Client: What is the target, and where does the binder sit on it?

Consultant: It is a PF14213 domain protein from Leptospira, possibly one domain of a longer chain. The site combines helical surface with neighbouring loops.

Client: The target sequence is: MNNSVKITFENNFLSSRENGRLKRQEVEKLLNLGNSIEFDISNIRFIAGSYADELFGVLFIKLGGEFRNRISFKVQKKEESASVISTISEALDIRLNINSTNKNPVLSNFP

The starting 88-residue minibinder is: PPPGVTPEEHREASRELRELAAEHQALARILLSGKLPPGEARALKAVLNGLFPQIRANFIKTADDPEMRKVWVKAKEYQALVVIFGPQ

This is the structural model for those sequences.
Amino acid sequence: MNNSVKITFENNFLSSRENGRLKRQEVEKLLNLGNSIEFDISNIRFIAGSYADELFGVLFIKLGGEFRNRISFKVQKKEESASVISTISEALDIRLNINSTNKNPVLSNFP
Amino acid sequence: PPPGVTPEEHREASRELRELAAEHQALARILLSGKLPPGEARALKAVLNGLFPQIRANFIKTADDPEMRKVWVKAKEYQALVVIFGPQ
Repeated sequence: MNNSVKITFENNFLSSRENGRLKRQEVEKLLNLGNSIEFDISNIRFIAGSYADELFGVLFIKLGGEFRNRISFKVQKKEESASVISTISEALDIRLNINSTNKNPVLSNFP
Repeated sequence: PPPGVTPEEHREASRELRELAAEHQALARILLSGKLPPGEARALKAVLNGLFPQIRANFIKTADDPEMRKVWVKAKEYQALVVIFGPQ
């Protein structure tokens, strides 16, 4: 039986492509063990597009259709996380437009 | 390109420099607004201080490019403001 693993972010300000890639590698290890991932983004005050692309955008491409089944997001208040949600959604949309038609809005992965 | 830097490394460093500098500037503007609580301001200053060496490293690989030098000069200006006006 595979578990859902909650990922939190110790740093409220997420930046640099390198840091996003390092975090993605951590997440990929958990996914390779068969887990699903819940990203708790409640504490993020800022996320750079480059970080979001390396962590979420690349995961989106690698997981394909399984992204919806294995990745979820937790927010405490949508209005407080609106900018963060927008940045993450844009990173996913960019990857979706590169590899396929934009037929499934990525915002459905947010509550 | 500078000695020992391949064309591919130069292109990658140029892309990274532009991205990092834009991120640094956005975060610096948030810090310099003066609106953050002191604990968050100190955390953000630490983030900015951590980004700046990455900016410098990519500039070194692209120092021959006048456009990259403009990006570098701007990042230095923001970092100076962060040092002068940021929290201790």

What holds them together?

Consultant: All structures and outcomes here are predictions, with no affinity measurements behind them. On binder helix 1, E19 forms a salt bridge with target R17, E23 hydrogen-bonds to target S50 and the S16 backbone, and L27 rests against target F13 and F46. On helix 2, E40 pairs with target R45, and L44 touches target F13.

Client: Would L to Y at position 27 be a step backward for this binder?

Consultant: Yes, predicted binding worsens. Leucine fits against target F13 and F46, whereas tyrosine yields no reliable placement of the binder. Its larger, rigid ring may be too much for that space.

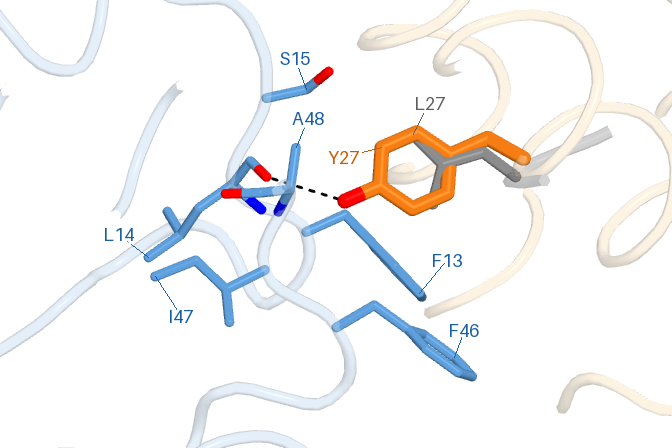
L to Y at position 27 near target F13 and F46, with the old side chain gray, the new one orange and target residues blue. Here and below, any dashes link polar atoms that lie close in one sampled model; the description keeps to bonds found in a majority of the models.

Client: Does E to P at position 40 improve complementarity with the target?

Consultant: No, binding is predicted to worsen, and the docking becomes uncertain. Proline cannot replace glutamate's salt bridge to target R45, and it may also distort helix 2.

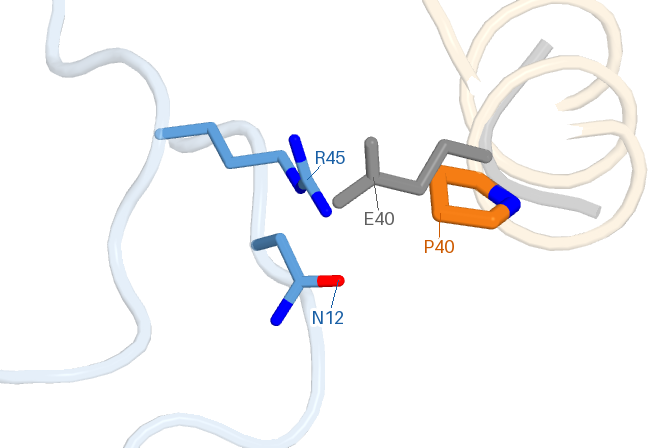
E to P at position 40, with target N12 and R45.

Client: Would a design with E to R at position 16, L to Y at 27 and L to M at 44 be preferred?

Consultant: No, the starting design is predicted to bind far better. The variant has no dependable bound arrangement. Arginine puts a positive charge beside target R17, while both leucines touching target F13 change, so the blame cannot be apportioned.

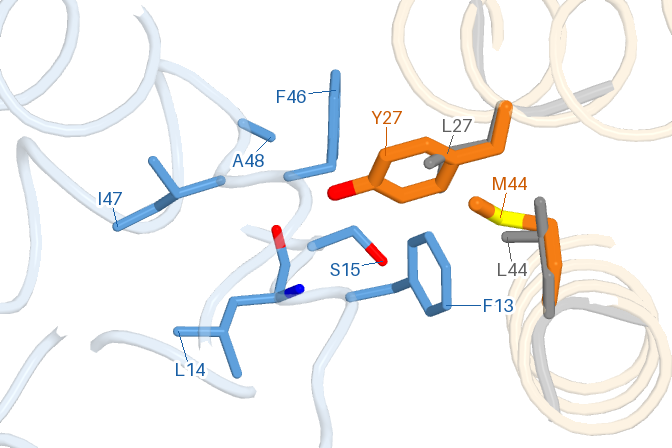
L to Y at 27 and L to M at 44, overlaid on the earlier pose near target F13 and F46.

Client: What do you predict for E to D at position 16?

Consultant: Complex formation is predicted to be favoured, and this becomes the working design. Glutamate lies against target R17, while the shorter aspartate only grazes it. Binder Q54 gains a hydrogen bond to target S16. Perhaps the shorter acid lets the helices settle differently.

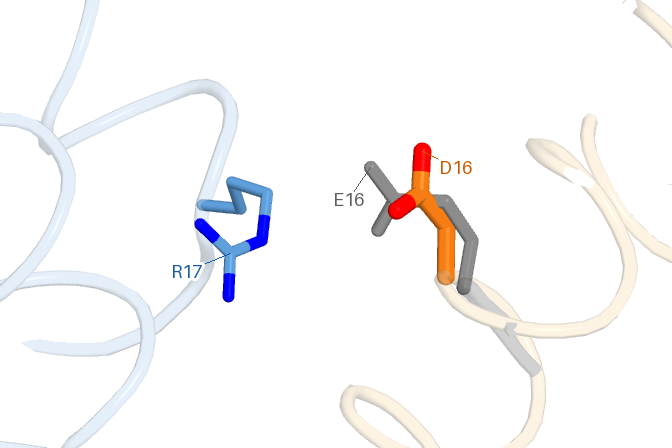
E to D at position 16, with target R17.

Client: Is S to A at position 14 a step backward?

Consultant: No, in the predictions it is more like standing still. Neither residue keeps contact with the target from this spot on helix 1. The working design stays as it is.

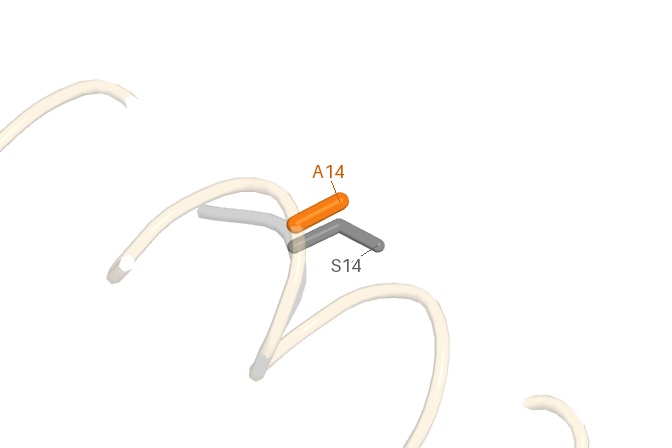
S to A at position 14, with no target residue close enough to draw.

Client: Does complementarity improve if S to A at position 14 comes with H to E at 24 and L to Y at 31?

Consultant: Yes, predicted binding improves, and all three swaps enter the working design. None of these helix 1 positions holds a steady target contact before or after. Yet binder E23 gains a hydrogen bond to target S15, and binder Q54 now leans on target E18. The effect looks indirect. The alanine alone makes little difference, but no individual swap can be credited.

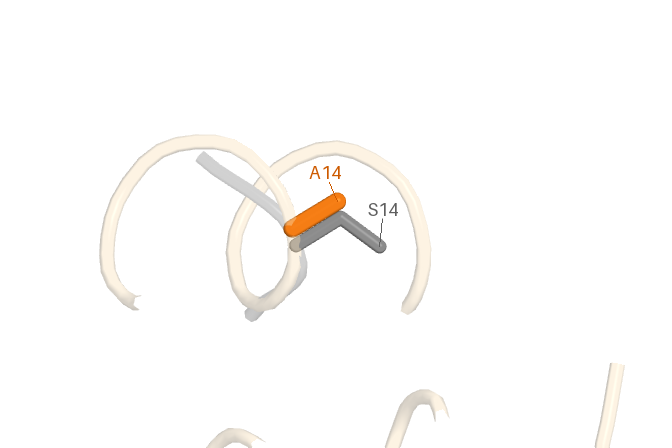
S to A at position 14 in the combined design, with no target residue in range.

Client: Would A to R at position 26, Y to L at 31 and Q to E at 54 be preferred over the working design?

Consultant: No, the working design is expected to bind far better, and the variant finds no convincing position. Binder A26 sits against target F46, where arginine may crowd. Binder Q54 hydrogen-bonds to target S16 and N19 beside E18, which could repel a glutamate. The reversal at 31 further confounds the comparison.

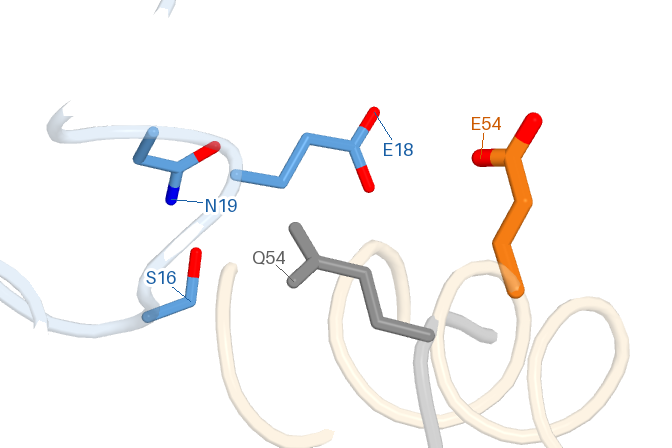
Q to E at position 54, overlaid on the earlier pose with target S16, E18 and N19.

Client: What happens with P to D at position 53?

Consultant: It is predicted to leave complex formation about the same, so proline stays. Neither residue engages the target from helix 2. Binder E23 loses its bond to target S15, and binder Q54 its packing with target E18, which suggests those contacts are not decisive.

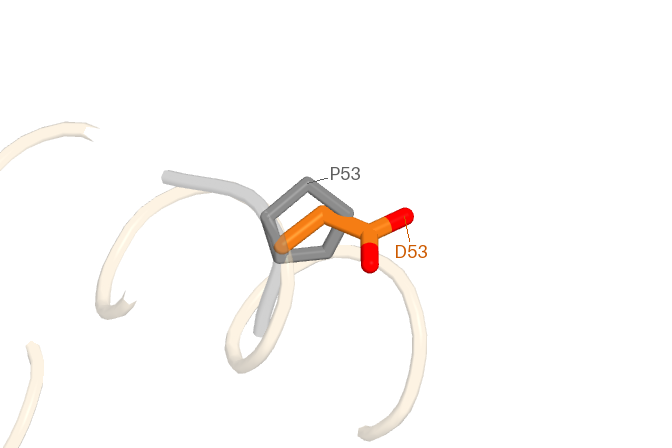
P to D at position 53, with no target residue nearby.

Client: Would L to V at position 27 set the binder back?

Consultant: Yes, modelled binding worsens sharply, with no trustworthy docking. Valine is shorter and branches near the backbone, so it may miss target F13 and F46 and suit the helix less well. With tyrosine also losing, this position seems to need leucine's shape as well as its hydrophobicity.

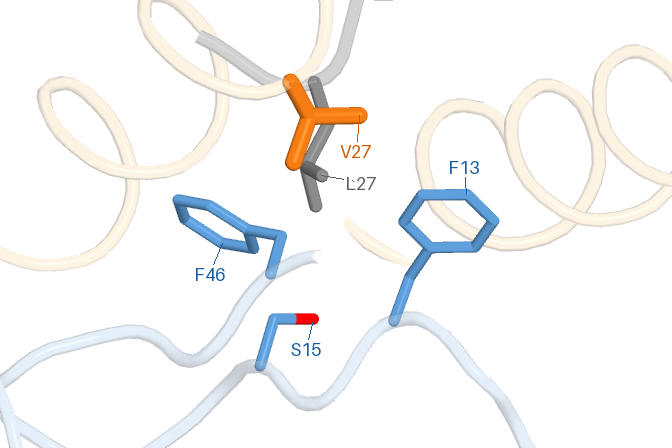
L to V at position 27, with target F13, S15 and F46.

Client: Does E to H at position 19 make a better match for the target?

Consultant: No, predicted binding is far worse, and the binder's placement is unresolved. Histidine is mostly uncharged at neutral pH, so losing glutamate's salt bridge to target R17 is the likely cause.

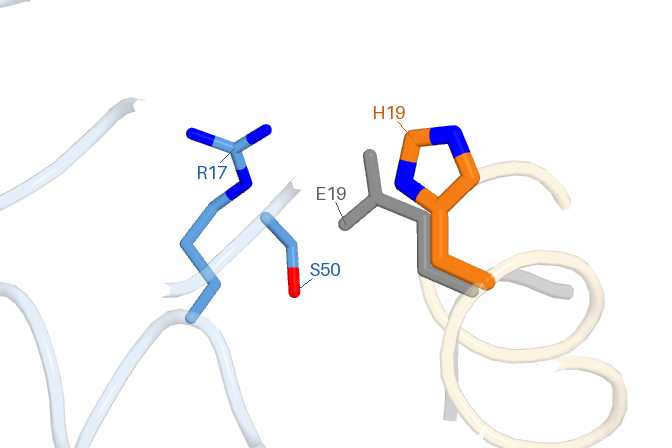
E to H at position 19, with target R17 and S50.

Client: Would you prefer E to S at position 19, E to W at 40 and Q to Y at 54?

Consultant: No, the working design is predicted to bind far better. This variant has no well-defined complex. It removes the acids that pair with target R17 and R45, including binder E40's hydrogen bond to target N12, and replaces the glutamine serving target S16 and N19. These losses may compound.

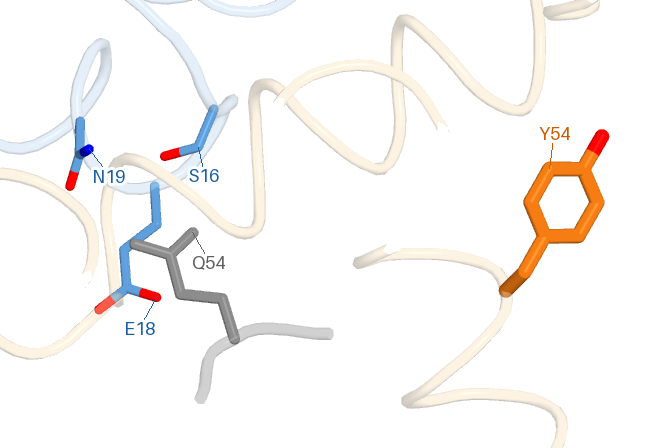
Q to Y at position 54, overlaid on the earlier pose beside target S16, E18 and N19.

Client: What is the forecast for L to G at position 44?

Consultant: Complex formation is predicted to be strongly disfavoured, leaving the docking uncertain. Leucine covers part of target F13. Glycine offers that ring no side chain and may loosen helix 2.

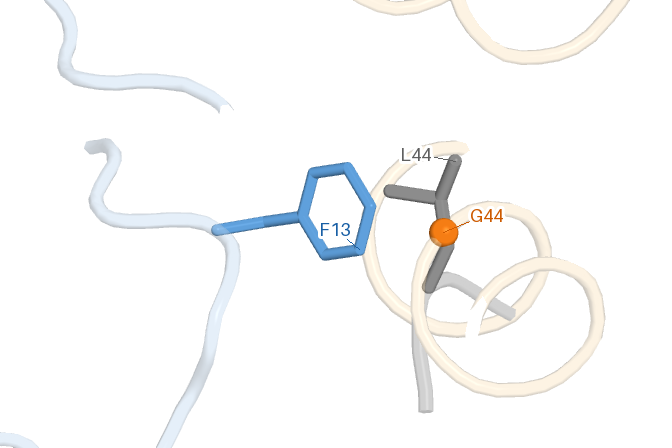
L to G at position 44, with target F13.

Client: Is I to M at position 55 a step backward?

Consultant: No, it is a predicted step forward, and methionine joins the working design. Neither residue touches the target steadily. Along helix 2, however, binder V47 now meets target F13 and the backbone of binder A43 hydrogen-bonds to target N11, while binder E40 lets go of target N12. The flexible, unbranched methionine may allow the helix to reseat.

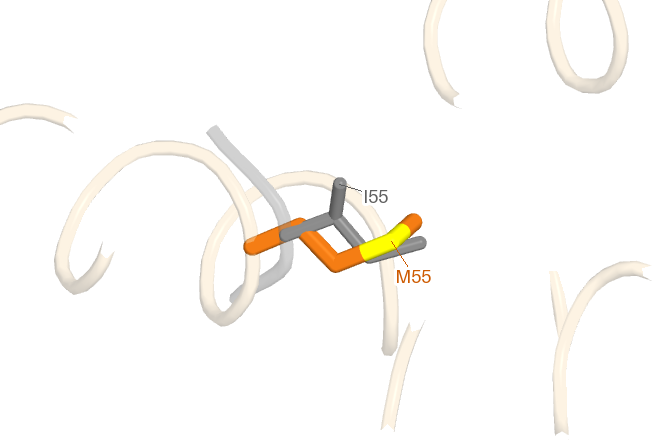
I to M at position 55, with no target residue close enough to show.

Client: Do R to K at position 15, D to E at 16 and Q to A at 54 improve the fit?

Consultant: No, computed binding is far worse. Lysine keeps a positive charge near target R17 but loses arginine's packing against it. Binder D16 by now forms a salt bridge with R17, whereas glutamate only brushes it and target E18. Alanine gives up the bonds to target S16 and N19.

Binder A26 gains contact with target F46, but binder A43, V47 and L51 lose their hold on target N11, F13 and S15, respectively. Helix 2 appears to slip, though no single swap is isolated.

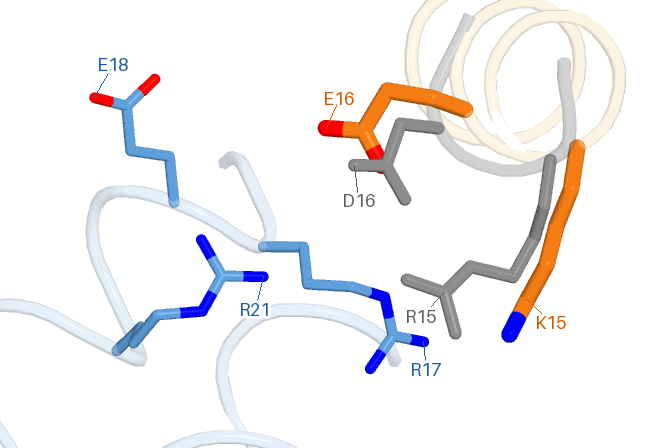
R to K at 15 and D to E at 16, with target R17, E18 and R21.

Client: Would Q to Y at position 54 alone be preferred?

Consultant: No, the working design is predicted to bind better. Tyrosine keeps a hydrogen bond to target N19 and contact with E18, but merely rests against S16, where glutamine hydrogen-bonds. Binder A26 gains contact with target F46, and binder R15 moves away from the like charge of target R21. Neither compensates, suggesting that glutamine's compact amide suits this polar patch better.

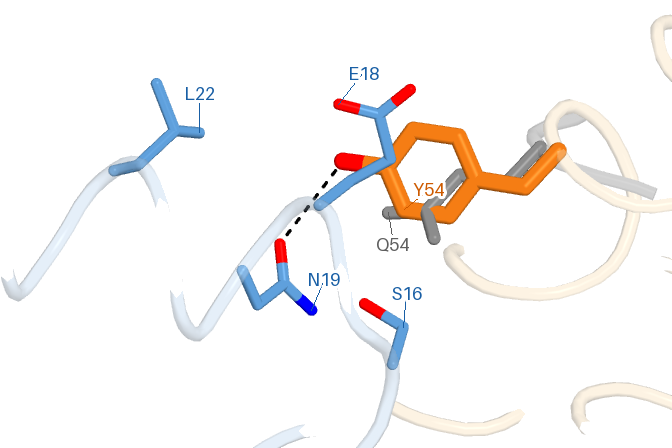
Q to Y at position 54, with target S16, E18, N19 and L22.

Client: What do you expect from E to D at position 19, E to H at 23 and L to W at 27?

Consultant: Complex formation is predicted to be heavily disfavoured, and no credible placement emerges. Aspartate may fall short of target R17. Histidine is unlikely to reproduce glutamate's bonds to target S15, S50 and the S16 backbone, and tryptophan may crowd target F46. Any of these could contribute.

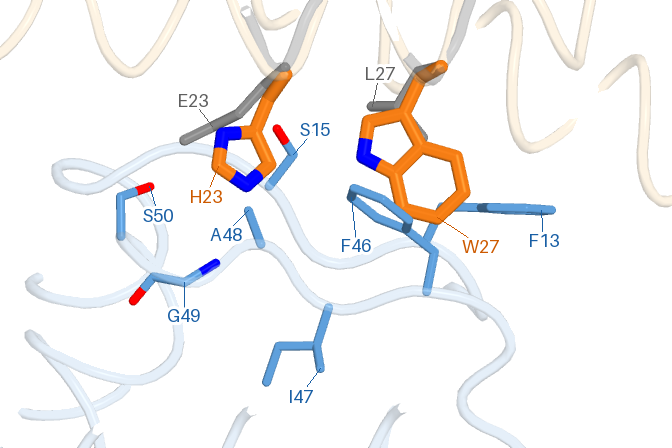
E to H at 23 and L to W at 27, overlaid on the earlier pose near target F13, S15, F46 and S50.

Client: Would E to P at position 40 be a step backward in the current working design?

Consultant: Yes, predicted binding is far worse, and the docking is again uncertain. The gains elsewhere do not rescue it. The lost salt bridge to target R45 and a disturbed helix both remain plausible causes.

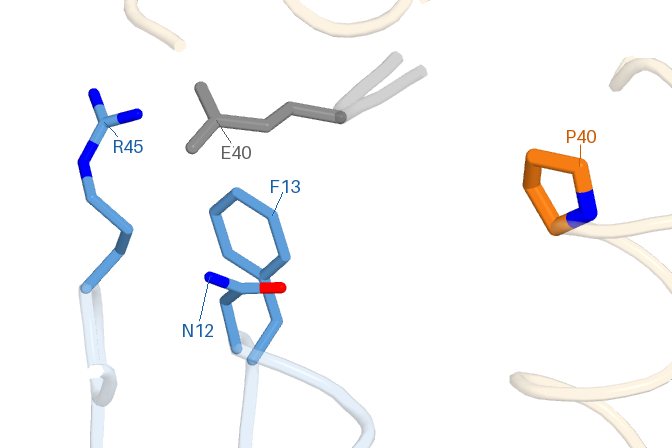
E to P at position 40, overlaid on the earlier pose with target N12, F13 and R45.

Client: Which design is best overall?

Consultant: The one carrying S to A at 14, E to D at 16, H to E at 24, L to Y at 31 and I to M at 55. It is predicted to bind far better than the start, with a confidently modelled interface.

Its sequence is: PPPGVTPEEHREAARDLRELAAEEQALARIYLSGKLPPGEARALKAVLNGLFPQMRANFIKTADDPEMRKVWVKAKEYQALVVIFGPQ

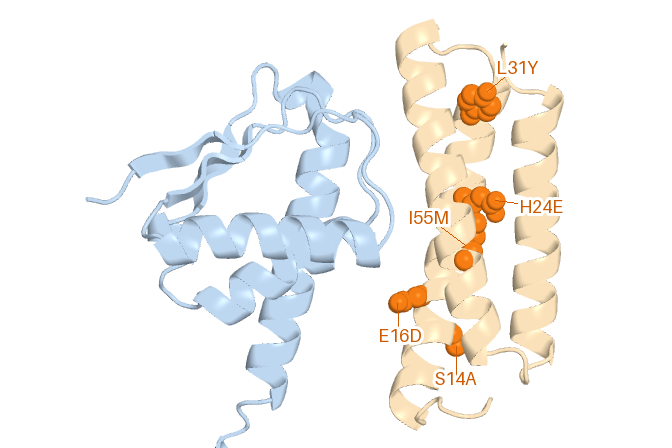
The final complex, with the target pale blue, the binder pale orange and side chains that differ from the start as orange spheres.

Client: So what does this target want from a binder?

Consultant: The predictions favor acids facing its arginines: binder D16 and E19 at target R17, and binder E40 at target R45. They favor aliphatic cover for its aromatic rings, with binder L27 on target F46 and binder L36, L44 and V47 on target F13.

The best model also has binder E23 hydrogen-bonding to target S15, S50 and the S16 backbone, and a neutral amide, binder Q54, serving target S16 and N19. Binder L20 and L51 lie against target S16 and S15, respectively.

The predictions argue against histidine at binder position 19, tyrosine or valine at 27, proline at 40, glycine at 44 and tyrosine at 54. They favor keeping the main contacts while exploring positions off the interface, where a swap like methionine at 55 can improve the modelled fit indirectly.